Q: The target is peptide deformylase from the Parcubacteria group, though the sequence may cover only one domain of it. The starting binder is a nanobody, and both chains are numbered straight along the sequence shown.
Target: MKKILQKENSILRKVAQEVPIKEIGSAKIKKIIKEMTEALANEPEGVALAAPQIGYGLRLFIVAKHKLSQEENPLAGGEFLIFINPKILKTSQKKVFLKEGCLSLTGIYKEIWRKEKALIEAYDENGKKFRRGASGLLAEIIQHEVDHLNGILFIDKK
Starting binder: QVQLQESGGGLVQPGGSLRLSCAASGRIYYIYRMSWFRQAPGKEREFVATAGRSGSKTFYADSVQGRFTVSRDNAKNTVYLQMNSLKPEDTAVYYCAIKILGPSRTPPAYWGQGTQVTVSS
What is this protein, and where does the binder sit?

A: Peptide deformylase is the bacterial enzyme that removes the formyl group from the start of newly made proteins. In the starting model, CDR3 of the nanobody reaches a pocket lined by the target's Cys102, Leu103 and His144, flanked by Glu45, Val47, Glu100 and Tyr109. CDR1 lies over a greasier strip, Val96 to Leu98 plus Leu137, with charged Lys99 and Glu111 close by. The poses and the verdicts on binding are all computed estimates of interface quality, with no experiment behind them.

Q: The first step is Y110W. Tyr110, late in CDR3, hydrogen-bonds to the target's Lys99. Does Y110W make this binder a better binder?

A: No, a worse one, by the prediction, so the parent stays as it is. The model finds no reliable placement for Trp110. One possible reason is that the larger, less polar ring doesn't replace the tyrosine's hydrogen bond to Lys99.

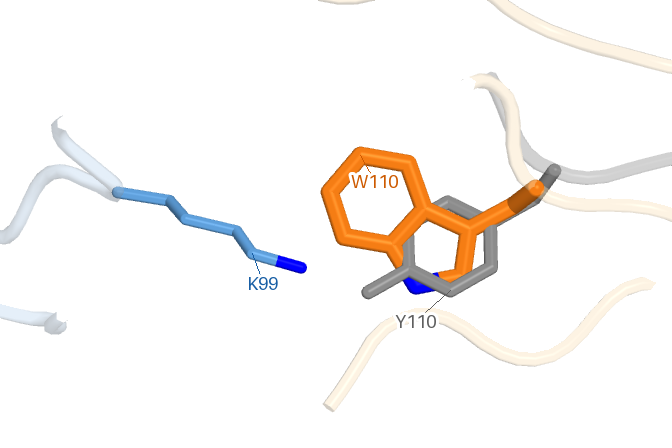
Y110W, with the old side chain in gray, the new one in orange and the target's Lys99 in blue. Each close-up shows one of several predicted models, with close polar atoms joined by dashes; the text goes by what most predictions agree on, which may be fewer bonds.

Q: Next is R105A. Arg105 in CDR3 lies against the target's Cys102, Leu103 and Tyr109 and hydrogen-bonds to the target's Thr106. Pick the right word for the R105A variant's binding: stronger or weaker?

A: Weaker, as predicted, and the parent is unchanged. Ala105 has no dependable pose. Alanine is small and uncharged, so it probably can't stand in for arginine's long, polar arm.

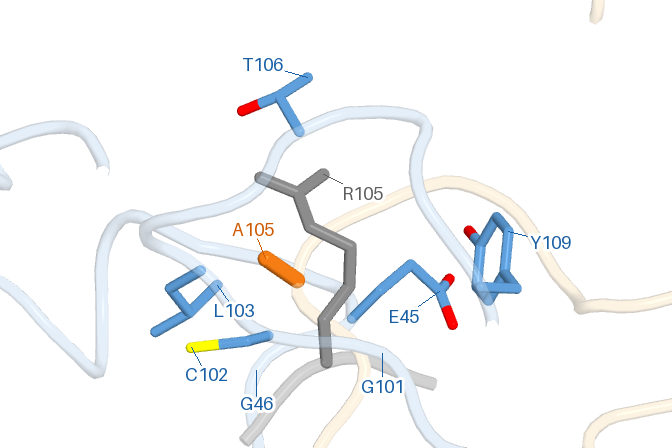
R105A beside target residues including Glu45, Cys102, Leu103, Thr106 and Tyr109.

Q: Now Y32L. Tyr32 in CDR1 only grazes the target's Gln70. Would Y32L hurt how this binder sticks to the target?

A: Yes, it's predicted to hurt, and by a large margin, so the parent is kept. No trustworthy pose emerges for Leu32. So slight a contact doesn't explain so large a drop; what leucine clearly lacks is the aromatic ring, which may matter here in some way the contacts don't show.

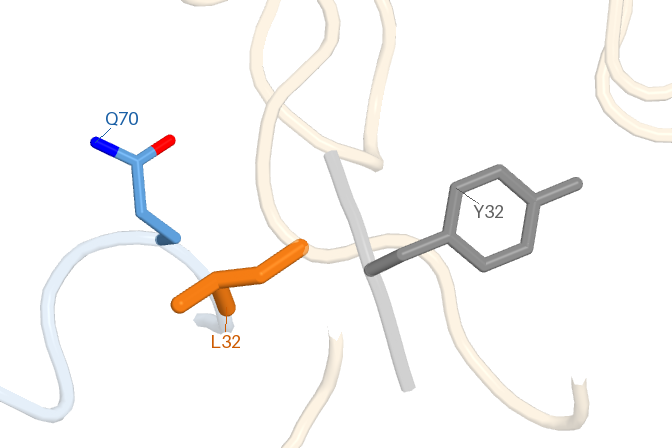
Y32L near the target's Gln70.

Q: The next step is P103V. Pro103, in the middle of CDR3, packs against the target's Glu100, Glu140, Ile141 and His144. Will P103V let the binder engage the target more strongly?

A: No, far less strongly, according to the prediction. The parent stands, and Val103 can't be placed with confidence. Valine is also small and greasy, so the loss may come from giving up proline's stiff ring.

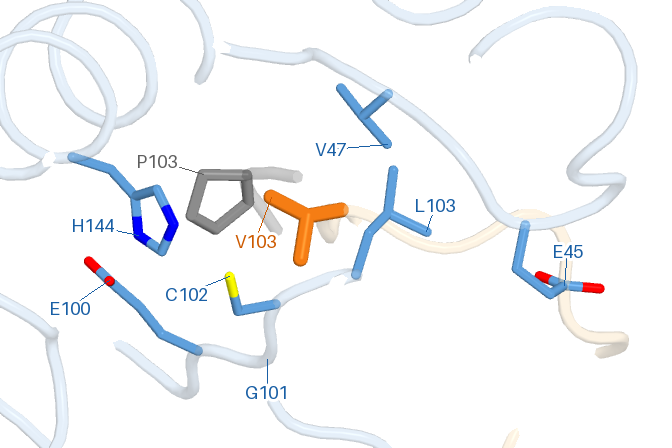
P103V laid onto the parent's pose, with target residues including Val47, Glu100, Cys102 and His144.

Q: Then I100D. Ile100 is in CDR3 but has no steady contact with the target. Does I100D make this binder a better binder?

A: No, it's predicted to be a much worse one, and the parent carries on unchanged. Asp100 has no settled pose. Target contacts can't account for this, since the isoleucine makes none; perhaps a negative charge simply doesn't suit a spot that held a greasy side chain.

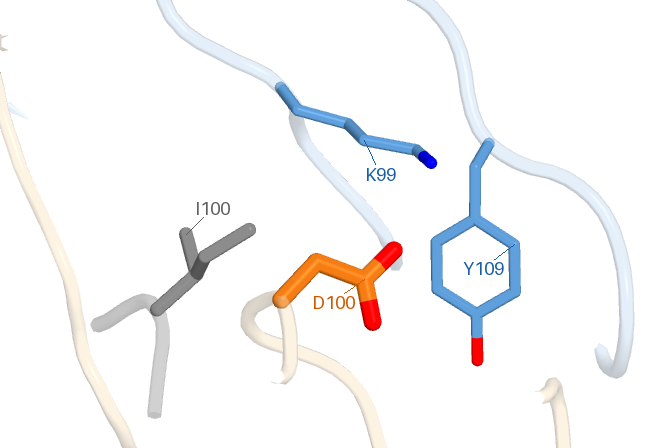
I100D, with the target's Lys99 and Tyr109.

Q: Back to Arg105, still touching Cys102, Leu103, Tyr109 and Thr106 of the target, this time with R105T. Pick the right word for the R105T variant's binding: stronger or weaker?

A: Weaker, in the model's view, so the parent remains. Thr105 gets no firm placement either. Threonine is polar, but like alanine it is short and uncharged, which suggests that polarity alone isn't enough here.

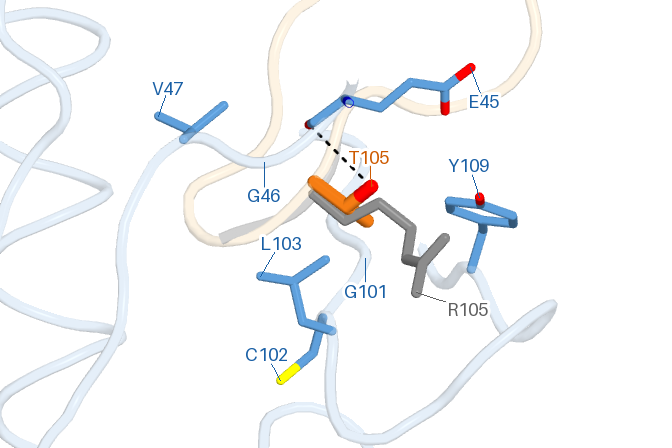
R105T beside target residues including Glu45, Cys102, Leu103 and Tyr109.

Q: P103K returns to Pro103, which packs on Glu100, Glu140, Ile141 and His144. Would P103K hurt how this binder sticks to the target?

A: Yes, the prediction says it hurts badly, and the parent is kept. Lys103 has no reliable pose. Its positive charge might seem welcome beside two glutamates, yet it doesn't rescue the design. As with valine, proline's rigid shape is lost.

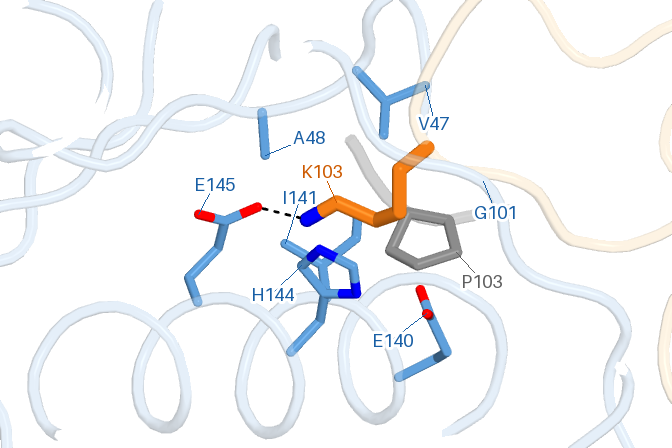
P103K near target residues including Val47, Glu140, Ile141, His144 and Glu145.

Q: The next step joins three edits, Y30I/K57R/S104E. Tyr30 in CDR1 packs on the target's Val96 and Leu98, and Lys57 in CDR2 touches nothing steadily. Ser104 in CDR3 pairs backbone to backbone with Val47, sits against Cys102 and His144, and hydrogen-bonds to the backbone of Leu103. Will Y30I/K57R/S104E let the binder engage the target more strongly?

A: Yes, more strongly, by the prediction, and all three edits carry forward into a new parent. The pose shifts. Glu104 keeps the bonds to Val47 and Leu103 and adds hydrogen bonds to the target's Gln53 and His148, though it sits close to Glu145, a like charge. Ile30 now packs on Leu68, Ser69 and Gln70, while Arg57 just brushes Glu72 and Pro74. Arg27 gives up its salt bridge with Glu111, and Tyr110 its hydrogen bond to Lys99. Glutamate's longer, polar side chain may help in the pocket, but this step can't divide the credit among the three.

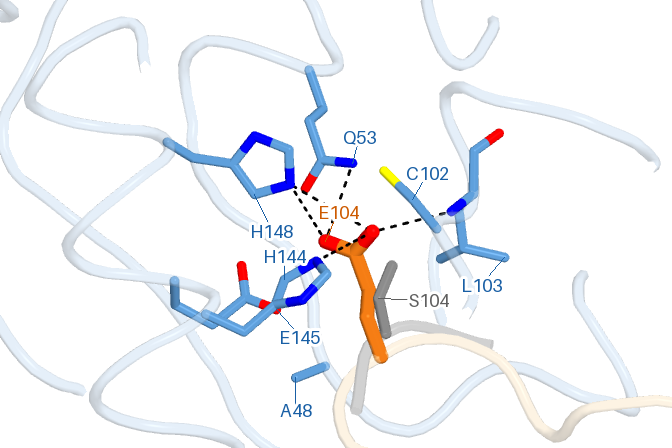
S104E, with target residues including Gln53, Cys102, His144, Glu145 and His148.

Q: From that parent, G102W. Gly102 in CDR3 lightly touches the target's Val47 and Leu137. Does G102W make this binder a better binder?

A: No, a far worse one, as predicted, so the parent holds. Trp102 finds no dependable pose. The likely trouble is size: a large ring has to fit where there was no side chain at all.

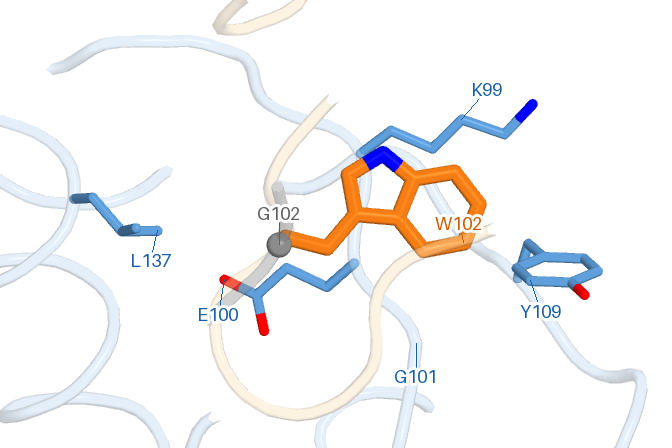
G102W near target residues including Lys99, Glu100, Tyr109 and Leu137.

Q: E104Y changes one of the newer residues. Glu104 hydrogen-bonds to the target's Gln53 and His148 and to the backbone of Leu103, and it packs on Cys102, His144 and Glu145. Pick the right word for the E104Y variant's binding: stronger or weaker?

A: Much weaker, the prediction says, and the parent keeps Glu104. Tyr104 has no confident placement. Tyrosine is bulkier and lacks the negative charge, so it probably can't reproduce glutamate's polar contacts. That supports glutamate over tyrosine here, but doesn't show how much S104E gave on its own.

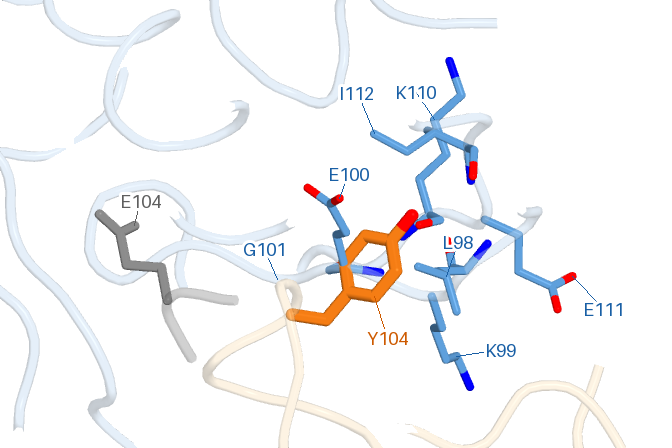
E104Y laid onto the parent's pose, with target residues including Leu98, Lys99, Glu100 and Glu111.

Q: R57S tests another of them. Arg57 in CDR2 only brushes the target's Glu72 and Pro74. Would R57S hurt how this binder sticks to the target?

A: No, likely no real effect, in the computed ranking. The parent keeps Arg57. Ser57 still grazes Glu72, while nearby Arg53 loses a hydrogen bond to the backbone of His66. With so little contact before or after, position 57 probably has little to lose.

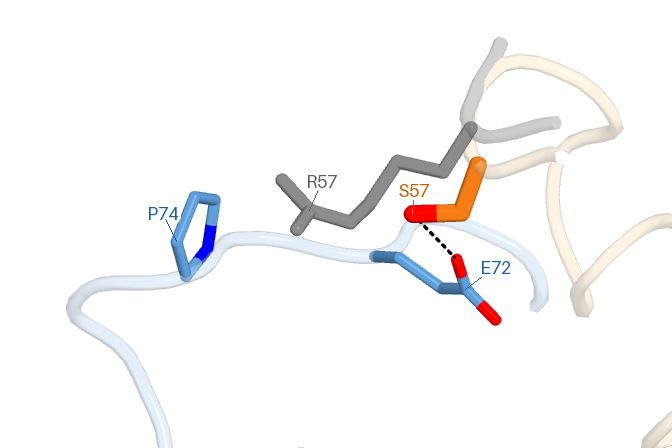
R57S near the target's Glu72 and Pro74.

Q: Next, I31K. Ile31 in CDR1 hydrogen-bonds through its own backbone to the target's Gln70. Will I31K let the binder engage the target more strongly?

A: No, less strongly, by the prediction, so the parent is unchanged. The pose shifts and Lys31 holds no steady contact. Arg57 gains packing on Glu71, but Gln1 comes off Phe97 and Arg27 off Val96. A charged side chain may simply suit this spot less well than a greasy one.

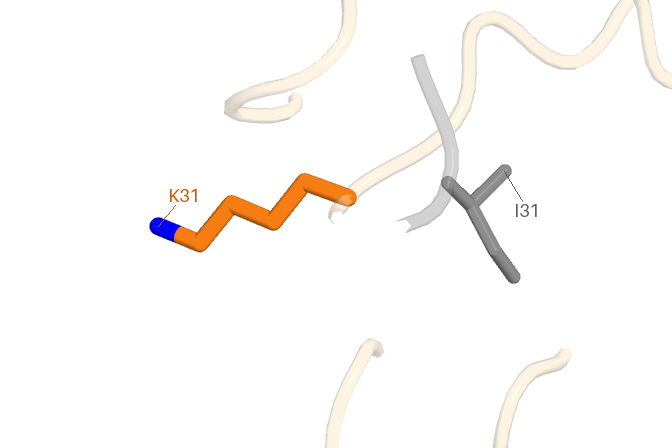
I31K, with the old binder laid onto the new pose and no target residue near enough to draw.

Q: G102Y goes back to Gly102, with its light touch on Val47 and Leu137. Does G102Y make this binder a better binder?

A: No, it's predicted to be a far worse one, and the parent stays. Tyr102 has no settled pose. Tyrosine, like tryptophan, is large, so crowding is again the simplest guess.

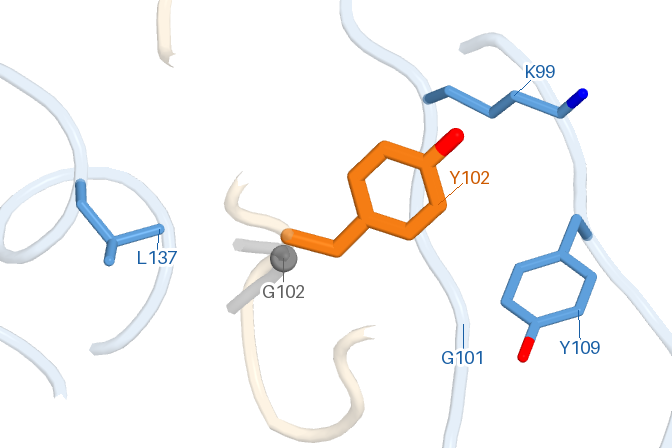
G102Y near the target's Lys99, Gly101, Tyr109 and Leu137.

Q: Y32F is a gentler change at position 32, where Tyr32 now lightly touches the target's Pro44. Pick the right word for the Y32F variant's binding: stronger or weaker?

A: Neither; the prediction puts them about equal, and the parent keeps its tyrosine. Phe32 touches Pro44 just as lightly, though Gln1 loses its packing on Phe97. Phenylalanine keeps the ring and drops only the hydroxyl. Set beside the large loss with leucine in the earlier parent, that hints that the ring is what counts.

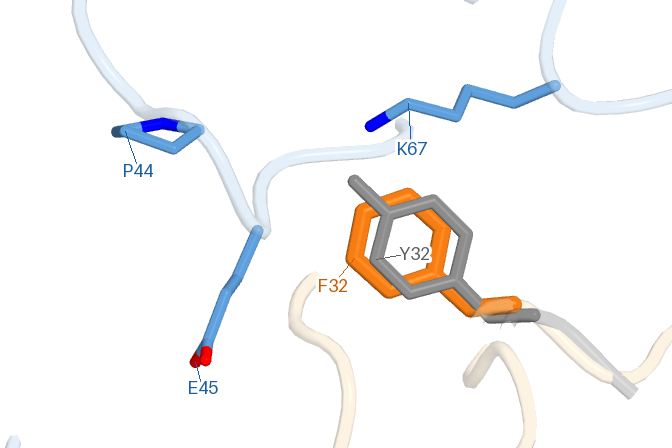
Y32F near the target's Pro44, Glu45 and Lys67.

Q: Now G55R. Gly55 in CDR2 has no steady contact with the target. Would G55R hurt how this binder sticks to the target?

A: No, it should help, going by the prediction, and G55R joins the parent. Arg55 makes no steady contact of its own. Elsewhere, Ile30 gains packing on Leu137, Tyr32 on Glu45 and Arg53 on Lys67, while Arg53 loses backbone hydrogen bonds to Gln70 and Glu72. The contacts don't really explain the gain.

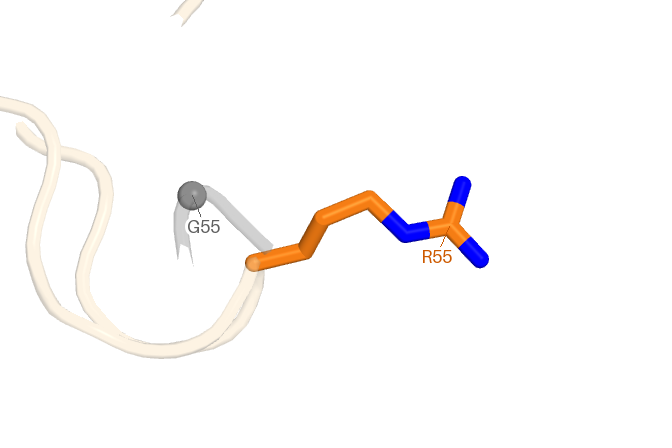
G55R, with the old binder laid onto the new pose and no target residue near enough to draw.

Q: The next step is P107L. Pro107, late in CDR3, packs on the target's Lys99 and Tyr109. Will P107L let the binder engage the target more strongly?

A: Yes, more strongly, as modelled, and P107L is carried forward. Leu107 holds Lys99 and Tyr109 and adds Glu100. Around it, Arg105 gains a salt bridge with Glu45, and Leu101 packs on Val47. Leucine's larger greasy side chain plausibly covers more of the surface.

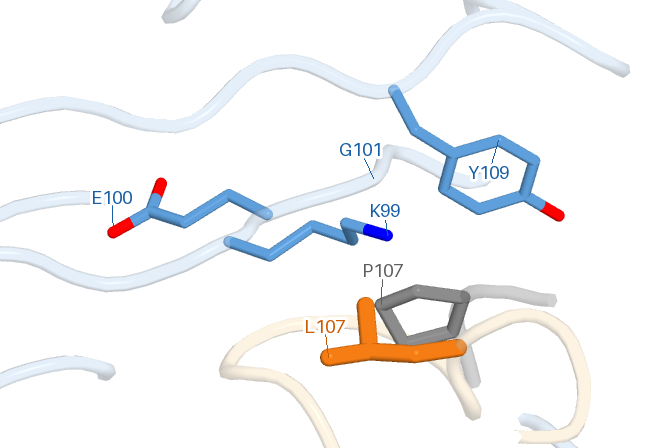
P107L against the target's Lys99, Glu100, Gly101 and Tyr109.

Q: Y110W comes up again, now in this parent, where Tyr110 barely meets the target's Lys99. Does Y110W make this binder a better binder?

A: No, it's no different, by the prediction, so the parent keeps Tyr110. Trp110 packs on Lys99, and Gln1 picks up contacts with Leu98 and the backbone of Lys99. The edit looked worse in the starting design, but there Tyr110 had a hydrogen bond to Lys99 that this parent already lacks, so there may be less to lose.

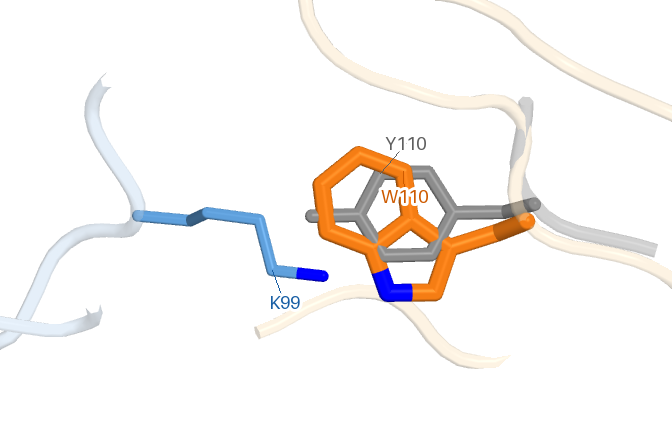
Y110W beside the target's Lys99.

Q: Which design ends up on top?

A: The parent from P107L, which carries Y30I/K57R/S104E, G55R and P107L. It is predicted to bind far better than the starting design.
Final binder: QVQLQESGGGLVQPGGSLRLSCAASGRIYIIYRMSWFRQAPGKEREFVATAGRSRSRTFYADSVQGRFTVSRDNAKNTVYLQMNSLKPEDTAVYYCAIKILGPERTLPAYWGQGTQVTVSS

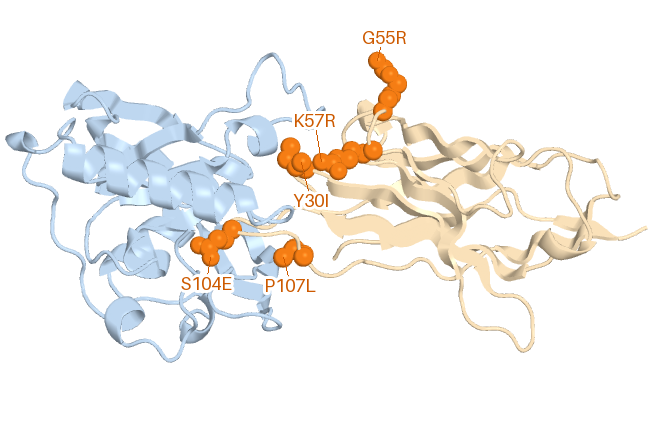
The whole final complex, target in pale blue and binder in pale orange, with the side chains that differ from the start as orange spheres.

Q: So what does this target want from a binder?

A: The predictions favor a CDR3 that fills the pocket precisely. Position 103 wants proline, packed on Glu100, Glu140, Ile141 and His144; neither valine nor lysine replaces it. Position 102 wants glycine, with no bulky ring. Position 104 suits glutamate, which reaches Gln53 and His148; tyrosine fails there, though the gain over serine came with two other edits. Position 105 wants arginine's long, charged arm, which ends up paired with Glu45, and not a short alanine or threonine. Position 107 favors leucine over proline, against Lys99, Glu100 and Tyr109.

In CDR1, keep an aromatic ring at 32 and avoid lysine at 31. In CDR2, the unedited Arg53 makes a salt bridge with Glu72 in the final model, so it looks worth keeping. Arginine at 55 is favored for reasons the contacts leave open, while 57 looks tolerant. Position 110 became tolerant only in the later pose. Avoid aspartate at 100 too, even though the isoleucine there touches nothing steadily: a residue can matter without meeting the target.